Target, the head-tail adaptor protein from Hyphomicrobiales: MAKRSGAGSLNSVVVFRKRVDVEDEYGNPVGGGWQDQFETAARLAPRFGGSEGVTAARLEAKQPYNLTVRSELRTRGVETTWQVYDKRGGTNPAGEPRRTFNIKTITNPDERNAYLEMLVVEGEAS

Starting antibody Fv (chains H: and L:, each numbered sequentially; target residues take no prefix): VH: QVQLVESGGGLVQPGGSLRLSCAASGFTLSSYVMSWVRQAPGKGLEWVSAINGKTGDTYYADSVKGRFTISRDNSKNTLYLQMNSLRAEDTAVYYCARYSYNSIYNPDTGVWGQGTLVTVSS VL: QSALTQPASVSGSPGQSITISCTGTSSNIGLYDYVSWYQQHPGKAPKLMIYGVSKRPSGVSNRFSGSKSGNTASLTISGLQAGDEADYYCSSFDDSLSVEVFGTGTKVEIK

Predicted complex (target, then binder):
Amino acid sequence: MAKRSGAGSLNSVVVFRKRVDVEDEYGNPVGGGWQDQFETAARLAPRFGGSEGVTAARLEAKQPYNLTVRSELRTRGVETTWQVYDKRGGTNPAGEPRRTFNIKTITNPDERNAYLEMLVVEGEAS
Amino acid sequence: QVQLVESGGGLVQPGGSLRLSCAASGFTLSSYVMSWVRQAPGKGLEWVSAINGKTGDTYYADSVKGRFTISRDNSKNTLYLQMNSLRAEDTAVYYCARYSYNSIYNPDTGVWGQGTLVTVSS
Amino acid sequence: QSALTQPASVSGSPGQSITISCTGTSSNIGLYDYVSWYQQHPGKAPKLMIYGVSKRPSGVSNRFSGSKSGNTASLTISGLQAGDEADYYCSSFDDSLSVEVFGTGTKVEIK
Repeated sequence: MAKRSGAGSLNSVVVFRKRVDVEDEYGNPVGGGWQDQFETAARLAPRFGGSEGVTAARLEAKQPYNLTVRSELRTRGVETTWQVYDKRGGTNPAGEPRRTFNIKTITNPDERNAYLEMLVVEGEAS
Repeated sequence: QVQLVESGGGLVQPGGSLRLSCAASGFTLSSYVMSWVRQAPGKGLEWVSAINGKTGDTYYADSVKGRFTISRDNSKNTLYLQMNSLRAEDTAVYYCARYSYNSIYNPDTGVWGQGTLVTVSS
Repeated sequence: QSALTQPASVSGSPGQSITISCTGTSSNIGLYDYVSWYQQHPGKAPKLMIYGVSKRPSGVSNRFSGSKSGNTASLTISGLQAGDEADYYCSSFDDSLSVEVFGTGTKVEIK
């Protein structure tokens, strides 16, 4: 497993992206696109204890994940309004990532920790 | 037009101090990661320091850690490099730059100033 | 302290194509698409020619193209002209150091 405390192996490359606001002629948000910001090495691991019992309504479970990245100039600027996807996780025919993750919390020891831990939840893609 | 103009270079003795300035125009410095890169006479480029204009986080090359301090003044749209305990190997042209590692997705990164010469000599 | 390795010089005749290599590691070139190329004429600041491995900023001639394979990035200059005579540097981002790293530089000569 991990040889160093806190990170383990950062086996994936993820892309962080932020929302780009789009408005209609009345100034109302009509949705927005996502603009890729940077890629970084990461660990993305499922977090068990999701809401499977709640999905007795039979729609879909939203599986939470722990996302670990290095704490550095780019990653310390990430906000919970951003989204992340695994660069190697494939795209649909329109070129959009097949699996995207919405950021819920960022555990940010504001200094001296080598890593950031994020709680992310898989979103319903296209 | 986007411009970066460095100033403050000069001749200084070993152990001395110098403060470099980089005036930015045509863009808001606080919206970018900014860096200092140096080039010793006849040598290649060496990264020195960076600051995230939004968060204020700073980073330094090992060769300058503890001696150099990067900072900015957003009201003046200006980046600074305070250099203390200068050594002969710090002799170089110092460039300020918008940091290029965001450049996969943003073609506006990679803007450099013209540089300012720092000479550390007895 | 880590540098990306480039040949010290490459030469070509007017109108020919040349290629400059930039060899890094699996913690930089081999991991990320952060590959930039800079042109530097004597006494001038570096100018960005290529970013994101193969993308050109506005105003850069399509004679300049970039690519990578494994741990090696390449800059190709086609239709070589006298104004292309300069020093060329690659750069990348190193994951383990969390810093930008530069290549050793290549002097392009027109013969």

All structures and binding outcomes here were model predictions, and experiments might show otherwise.

## Step 1: H:Y101->F, L:L31->V

The variant with H:Y101->F and L:L31->V underperformed the starting design in predicted binding and was dropped. H:Y101 in CDR-H3 had rested against L73 and R74, and L:L31 in CDR-L1 against V13. Although the substitutions only removed a hydroxyl and shortened a hydrophobic side chain, the variant could not be placed reliably on the target, so the cause stayed unclear.

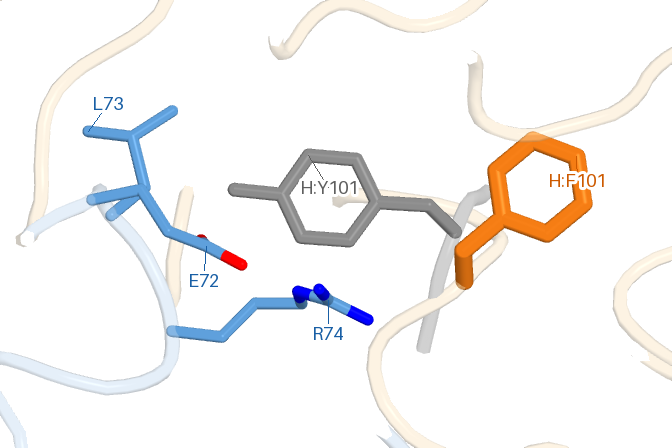
H:Y101->F beside E72, L73 and R74, with the old side chain gray, the new one orange and target residues blue. Each close-up shows one of several predicted models, with close polar atoms joined by dashes; some don't hold up in repeat predictions, and the text doesn't count them.

## Step 2: H:Y105->R, L:F93->T, L:D95->R

With H:Y105->R, L:F93->T and L:D95->R, binding was expected to be weaker than for the running best, still the starting design. H:Y105 had covered V15 and the D36–F38 strand. In CDR-L3, L:F93 had lain against R74 and L:D95 had formed a salt bridge with R70. No dependable pose emerged, but losing aromatic surface and placing a positive charge near R70 were plausible costs.

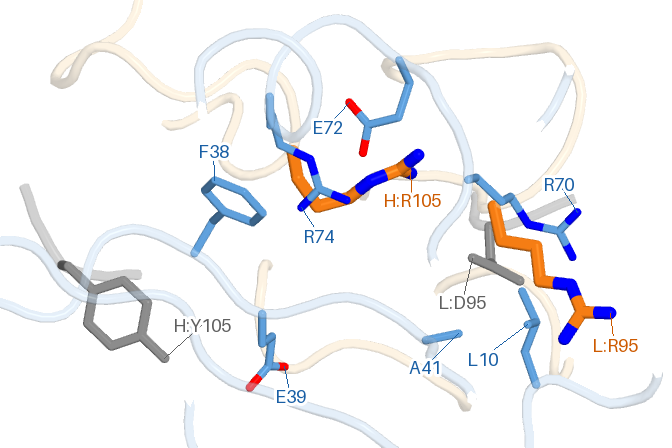
H:Y105->R and L:D95->R near F38, E39, R70 and R74, with the variant laid onto the earlier pose.

## Step 3: H:Y101->P, L:D95->Y

H:Y101->P with L:D95->Y disfavored modelled binding, and neither was kept. Proline removed the ring that had met L73 and R74 and restricted the CDR-H3 backbone, while tyrosine removed the charge paired with R70. Either could have mattered, but the new pose was too uncertain to interpret.

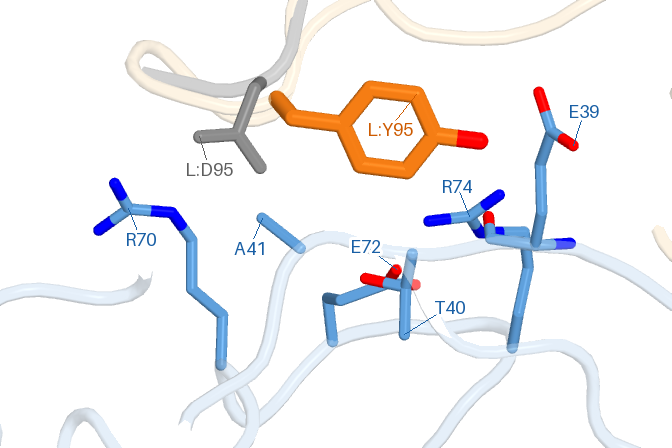
L:D95->Y near T40, A41 and R70, with the variant laid onto the earlier pose.

## Step 4: L:D33->H, L:D95->W

L:D33->H with L:D95->W was computed to be an affinity-reducing change, leaving the starting design in place. L:D33 had made a backbone hydrogen bond to E39 and a salt bridge with K87, despite lying close to E39's negative charge. The variant had no trustworthy pose. Giving up the charge pairs with K87 and R70 may have outweighed any relief from repulsion.

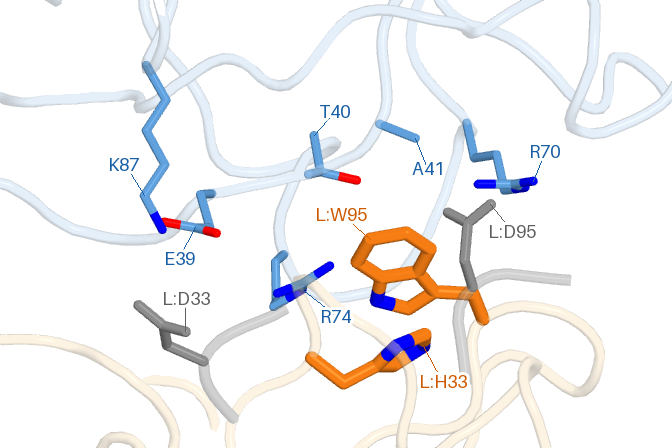
L:D95->W and L:D33->H near E39, A41, R70 and K87.

## Step 5: H:V33->L, H:Y59->F

H:V33->L and H:Y59->F together boosted predicted affinity and gave a new running best. H:L33 in CDR-H1 contacted L73, as valine had. H:F59 in CDR-H2 stayed against E72 and L73 but lost tyrosine's hydrogen bond to the L73 backbone. A snugger nonpolar fit around this target loop was possible, although no new contact explained the gain.

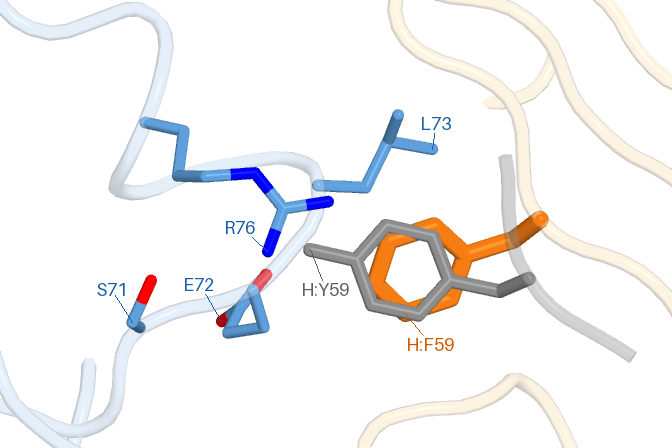
H:Y59->F beside S71, E72, L73 and R76.

## Step 6: H:Y99->L, H:Y101->W, H:Y105->N

The CDR-H3 variant with H:Y99->L, H:Y101->W and H:Y105->N outperformed the running best in modelled binding and replaced it. H:L99 gave up tyrosine's contact with L73. H:Y101 had by then reached only R74, whereas the larger H:W101 spanned L73 and R74. H:N105 hydrogen-bonded to D36, where tyrosine had simply leaned, and H:L33 also reached R74. Broader coverage of the loop and the new polar bond could both have helped.

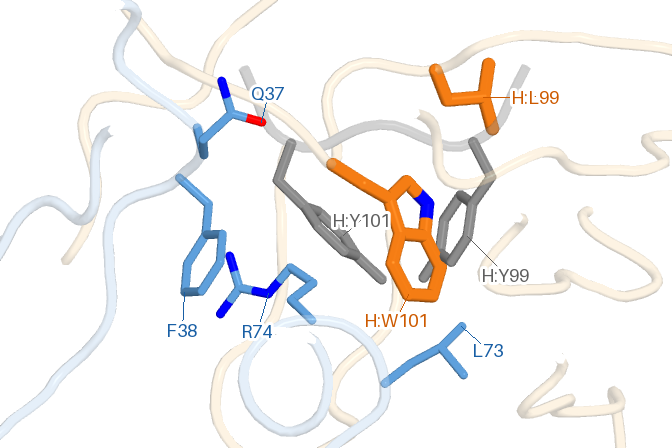
H:Y101->W and H:Y99->L near Q37, F38, L73 and R74.

## Step 7: L:Y34->D, L:F93->Y

The variant with L:Y34->D and L:F93->Y was predicted to bind more strongly than the running best, and both substitutions were carried forward. L:Y34 had lain against F38 and E39, hydrogen-bonding to the E39 backbone and to R74, whereas aspartate only grazed E39. L:Y93 kept its ring on R74 and added a hydrogen bond to E72. Meanwhile H:I104 moved from E39 to Q37 and F38, pairing its backbone with that of Q37. These gains apparently outweighed the lost tyrosine contacts.

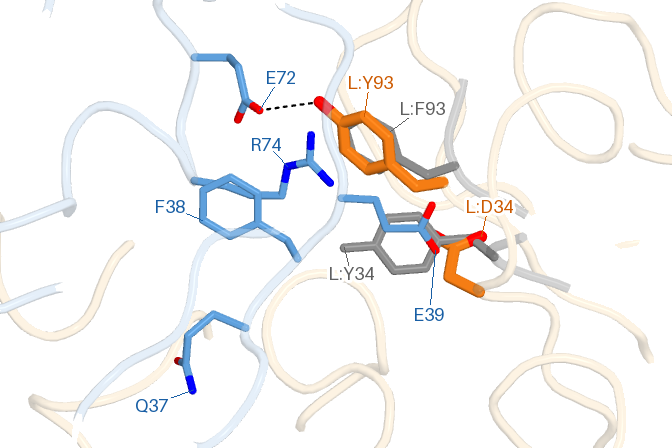
L:Y34->D and L:F93->Y beside F38, E39, E72 and R74.

## Step 8: H:K54->N, H:W101->Y

H:K54->N with H:W101->Y disfavored predicted binding and was set aside. The salt bridge from H:K54 to E79 became a hydrogen bond, and the smaller H:Y101 held R74 but not L73. H:S103 and H:I104 also lost their backbone pairing with Q37. Weaker charge attraction, thinner packing or a loosened CDR-H3 could each have contributed.

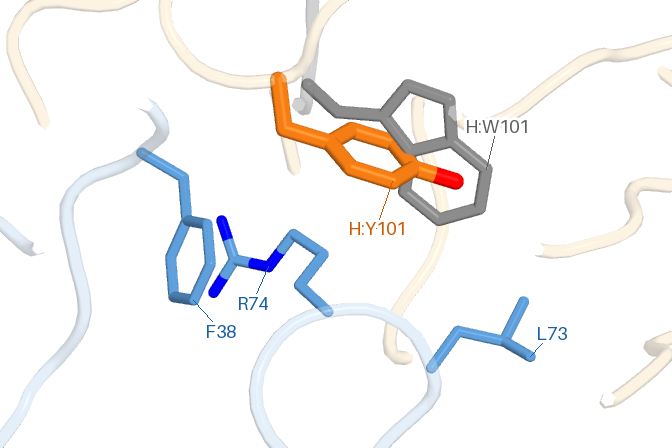
H:W101->Y beside F38, L73 and R74.

## Step 9: H:N102->R, L:N28->D

H:N102->R with L:N28->D was a strongly affinity-reducing change in the model and was discarded. H:N102 had only brushed Q37, F38 and R74, and arginine likewise skimmed Q37, F38 and E39. Neither L:N28 nor L:D28 made steady contact. The damage looked indirect: H:I104 lost its hold on D36 and Q37, including the backbone bond, although H:N106 gained contact with Q35.

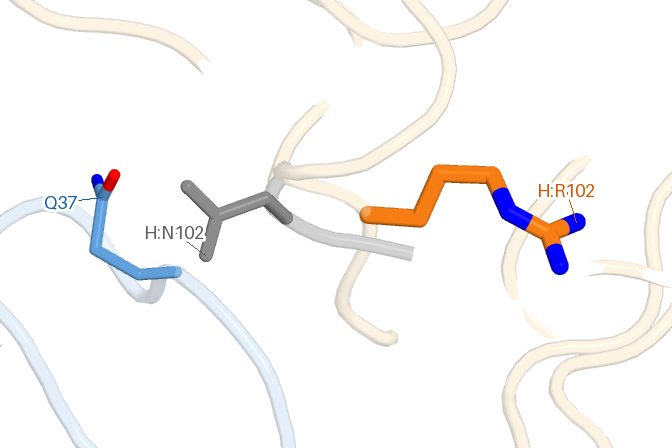
H:N102->R near Q37, with the old binder laid onto the new pose.

## Step 10: H:S31->N, H:N102->R

H:S31->N with H:N102->R compromised computed affinity, so the running best stood. The backbone hydrogen bond from H:S31 to K18 faded to a glancing contact, and H:R102 again found no firm partner. H:I104 stopped packing against D36 and Q37, and H:N52 against L73. Arginine may have unsettled the neighboring loop residues, though it was never tested alone.

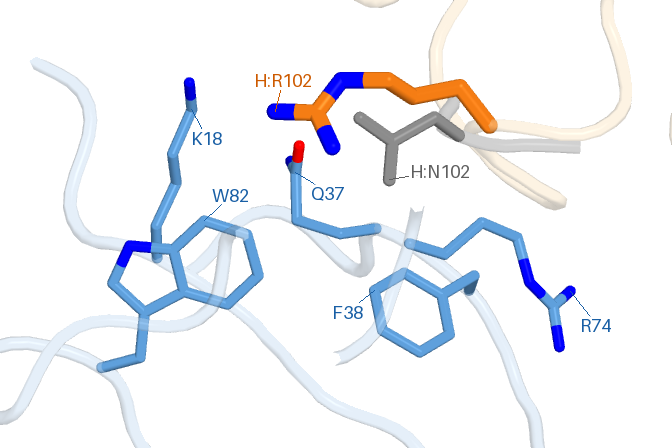
H:N102->R near K18, Q37, F38 and R74.

## Step 11: H:D57->T, H:N102->H, L:Y93->R

The variant with H:D57->T, H:N102->H and L:Y93->R fell far short of the running best in predicted binding and was dropped. H:T57 traded the R76 salt bridge for contact with L73, and H:H102 met Q35. L:R93 hydrogen-bonded to T40 and the E39 backbone and formed a salt bridge with E72, but sat against the similarly charged R74. The pose shifted, and H:S103 lost its backbone bond with Q37. Repulsion and lost anchors probably cost more than the new bonds supplied.

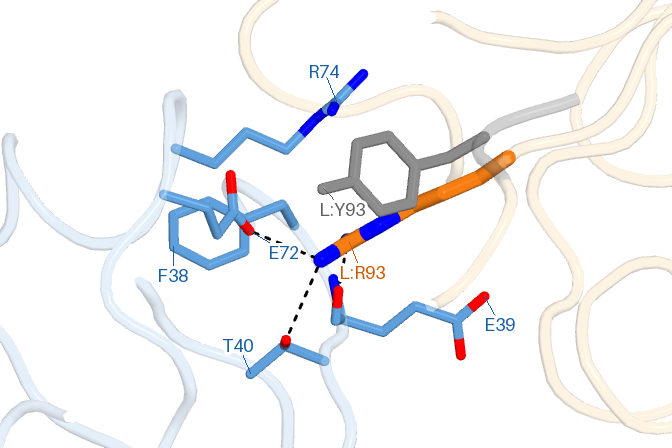
L:Y93->R among E39, T40, E72 and R74.

## Step 12: H:L33->F, L:Y32->V

With H:L33->F and L:Y32->V, binding was expected to be much weaker than for the running best, and neither was kept. H:F33 retained leucine's partners, L73 and R74. L:Y32 had covered V13, E39 and T40 and hydrogen-bonded to the A41 backbone, but the short valine reached only E39. H:I104 also lost its backbone bond with Q37. New contacts from L:L31 to V13 and L:D95 to T40 apparently did not compensate. Losing the tyrosine seemed the likelier cause, though crowding by phenylalanine remained possible.

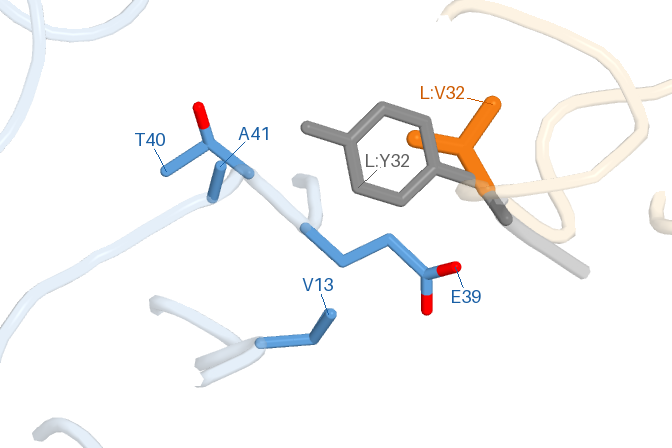
L:Y32->V beside V13, E39, T40 and A41.

## Step 13: H:Y32->G, H:D57->T, H:S103->R

H:Y32->G, H:D57->T and H:S103->R together heavily disfavored modelled binding and were discarded. Glycine removed a faint contact with Q35 and may have loosened CDR-H1. H:T57 touched L73 and R76 but could not form the salt bridge. H:R103 exchanged backbone pairing with Q37 for a salt bridge to D36 and a hydrogen bond to Y85, while approaching the positive K87. H:I104 lost its own Q37 bond and its F38 contact. New side-chain bonds again seemed a poor replacement for the existing anchors.

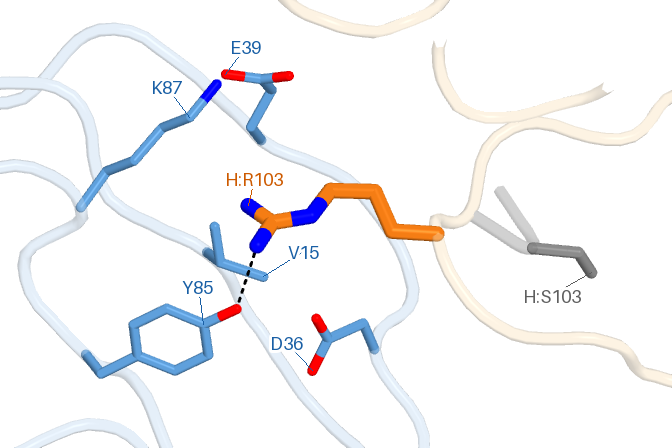
H:S103->R near D36, Y85 and K87, with the old binder laid onto the new pose.

## Step 14: H:S31->G, L:D95->Y

H:S31->G with L:D95->Y was predicted to reduce affinity and was not adopted. Glycine preserved the backbone bond to K18. L:D95 by then only skimmed T40, A41 and R70, whereas tyrosine settled against A41 and R70 and bonded to R70 through its backbone. H:W101 gained a backbone bond to R74, but H:I104 lost its packing on Q37 and F38. That loss may have mattered, as the local contacts did not explain the decline.

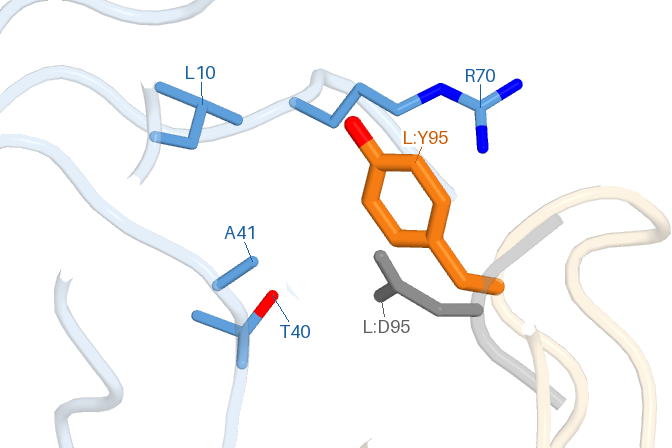
L:D95->Y beside L10, T40, A41 and R70.

## Final design and target preferences

The overall best came from step 7 and carried H:V33->L, H:Y59->F, H:Y99->L, H:Y101->W, H:Y105->N, L:Y34->D and L:F93->Y. It was predicted to bind far better than the start, with moderate confidence in its interface.

Final sequence: VH: QVQLVESGGGLVQPGGSLRLSCAASGFTLSSYLMSWVRQAPGKGLEWVSAINGKTGDTFYADSVKGRFTISRDNSKNTLYLQMNSLRAEDTAVYYCARLSWNSINNPDTGVWGQGTLVTVSS VL: QSALTQPASVSGSPGQSITISCTGTSSNIGLYDDVSWYQQHPGKAPKLMIYGVSKRPSGVSNRFSGSKSGNTASLTISGLQAGDEADYYCSSYDDSLSVEVFGTGTKVEIK

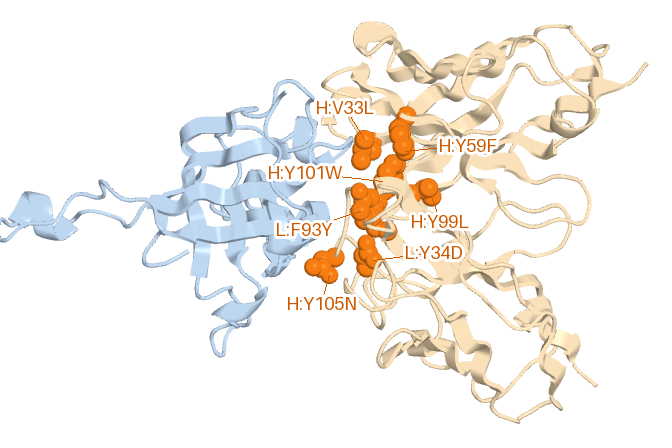
The whole final complex, with the target pale blue, the binder pale orange and side chains that differ from the start as orange spheres.

Because substitutions always came in groups, preferences at single positions remained inferences. On the target's E72–R74 loop, the predictions favored hydrophobic and aromatic cover: leucine at H:33, tryptophan at H:101 and tyrosine at L:93, which also bonded to E72, with H:N52 holding the L73 backbone. Along the D36–A41 strand, they favored backbone pairing of H:S103 and H:I104 with Q37, nonpolar packing by H:I104, a small polar partner for D36 at H:105, and tyrosine at L:32. Complementary charges completed the interface: H:K54 with E79, H:D57 with R76 and L:D33 with K87.

The predictions disfavored variants that removed those charges, replaced L:D95, enlarged H:N102 or brought arginine near R74 or K87. Every variant made from the step 7 design also lost some CDR-H3 contact with Q37, suggesting that preserving this grip mattered more than adding contacts elsewhere.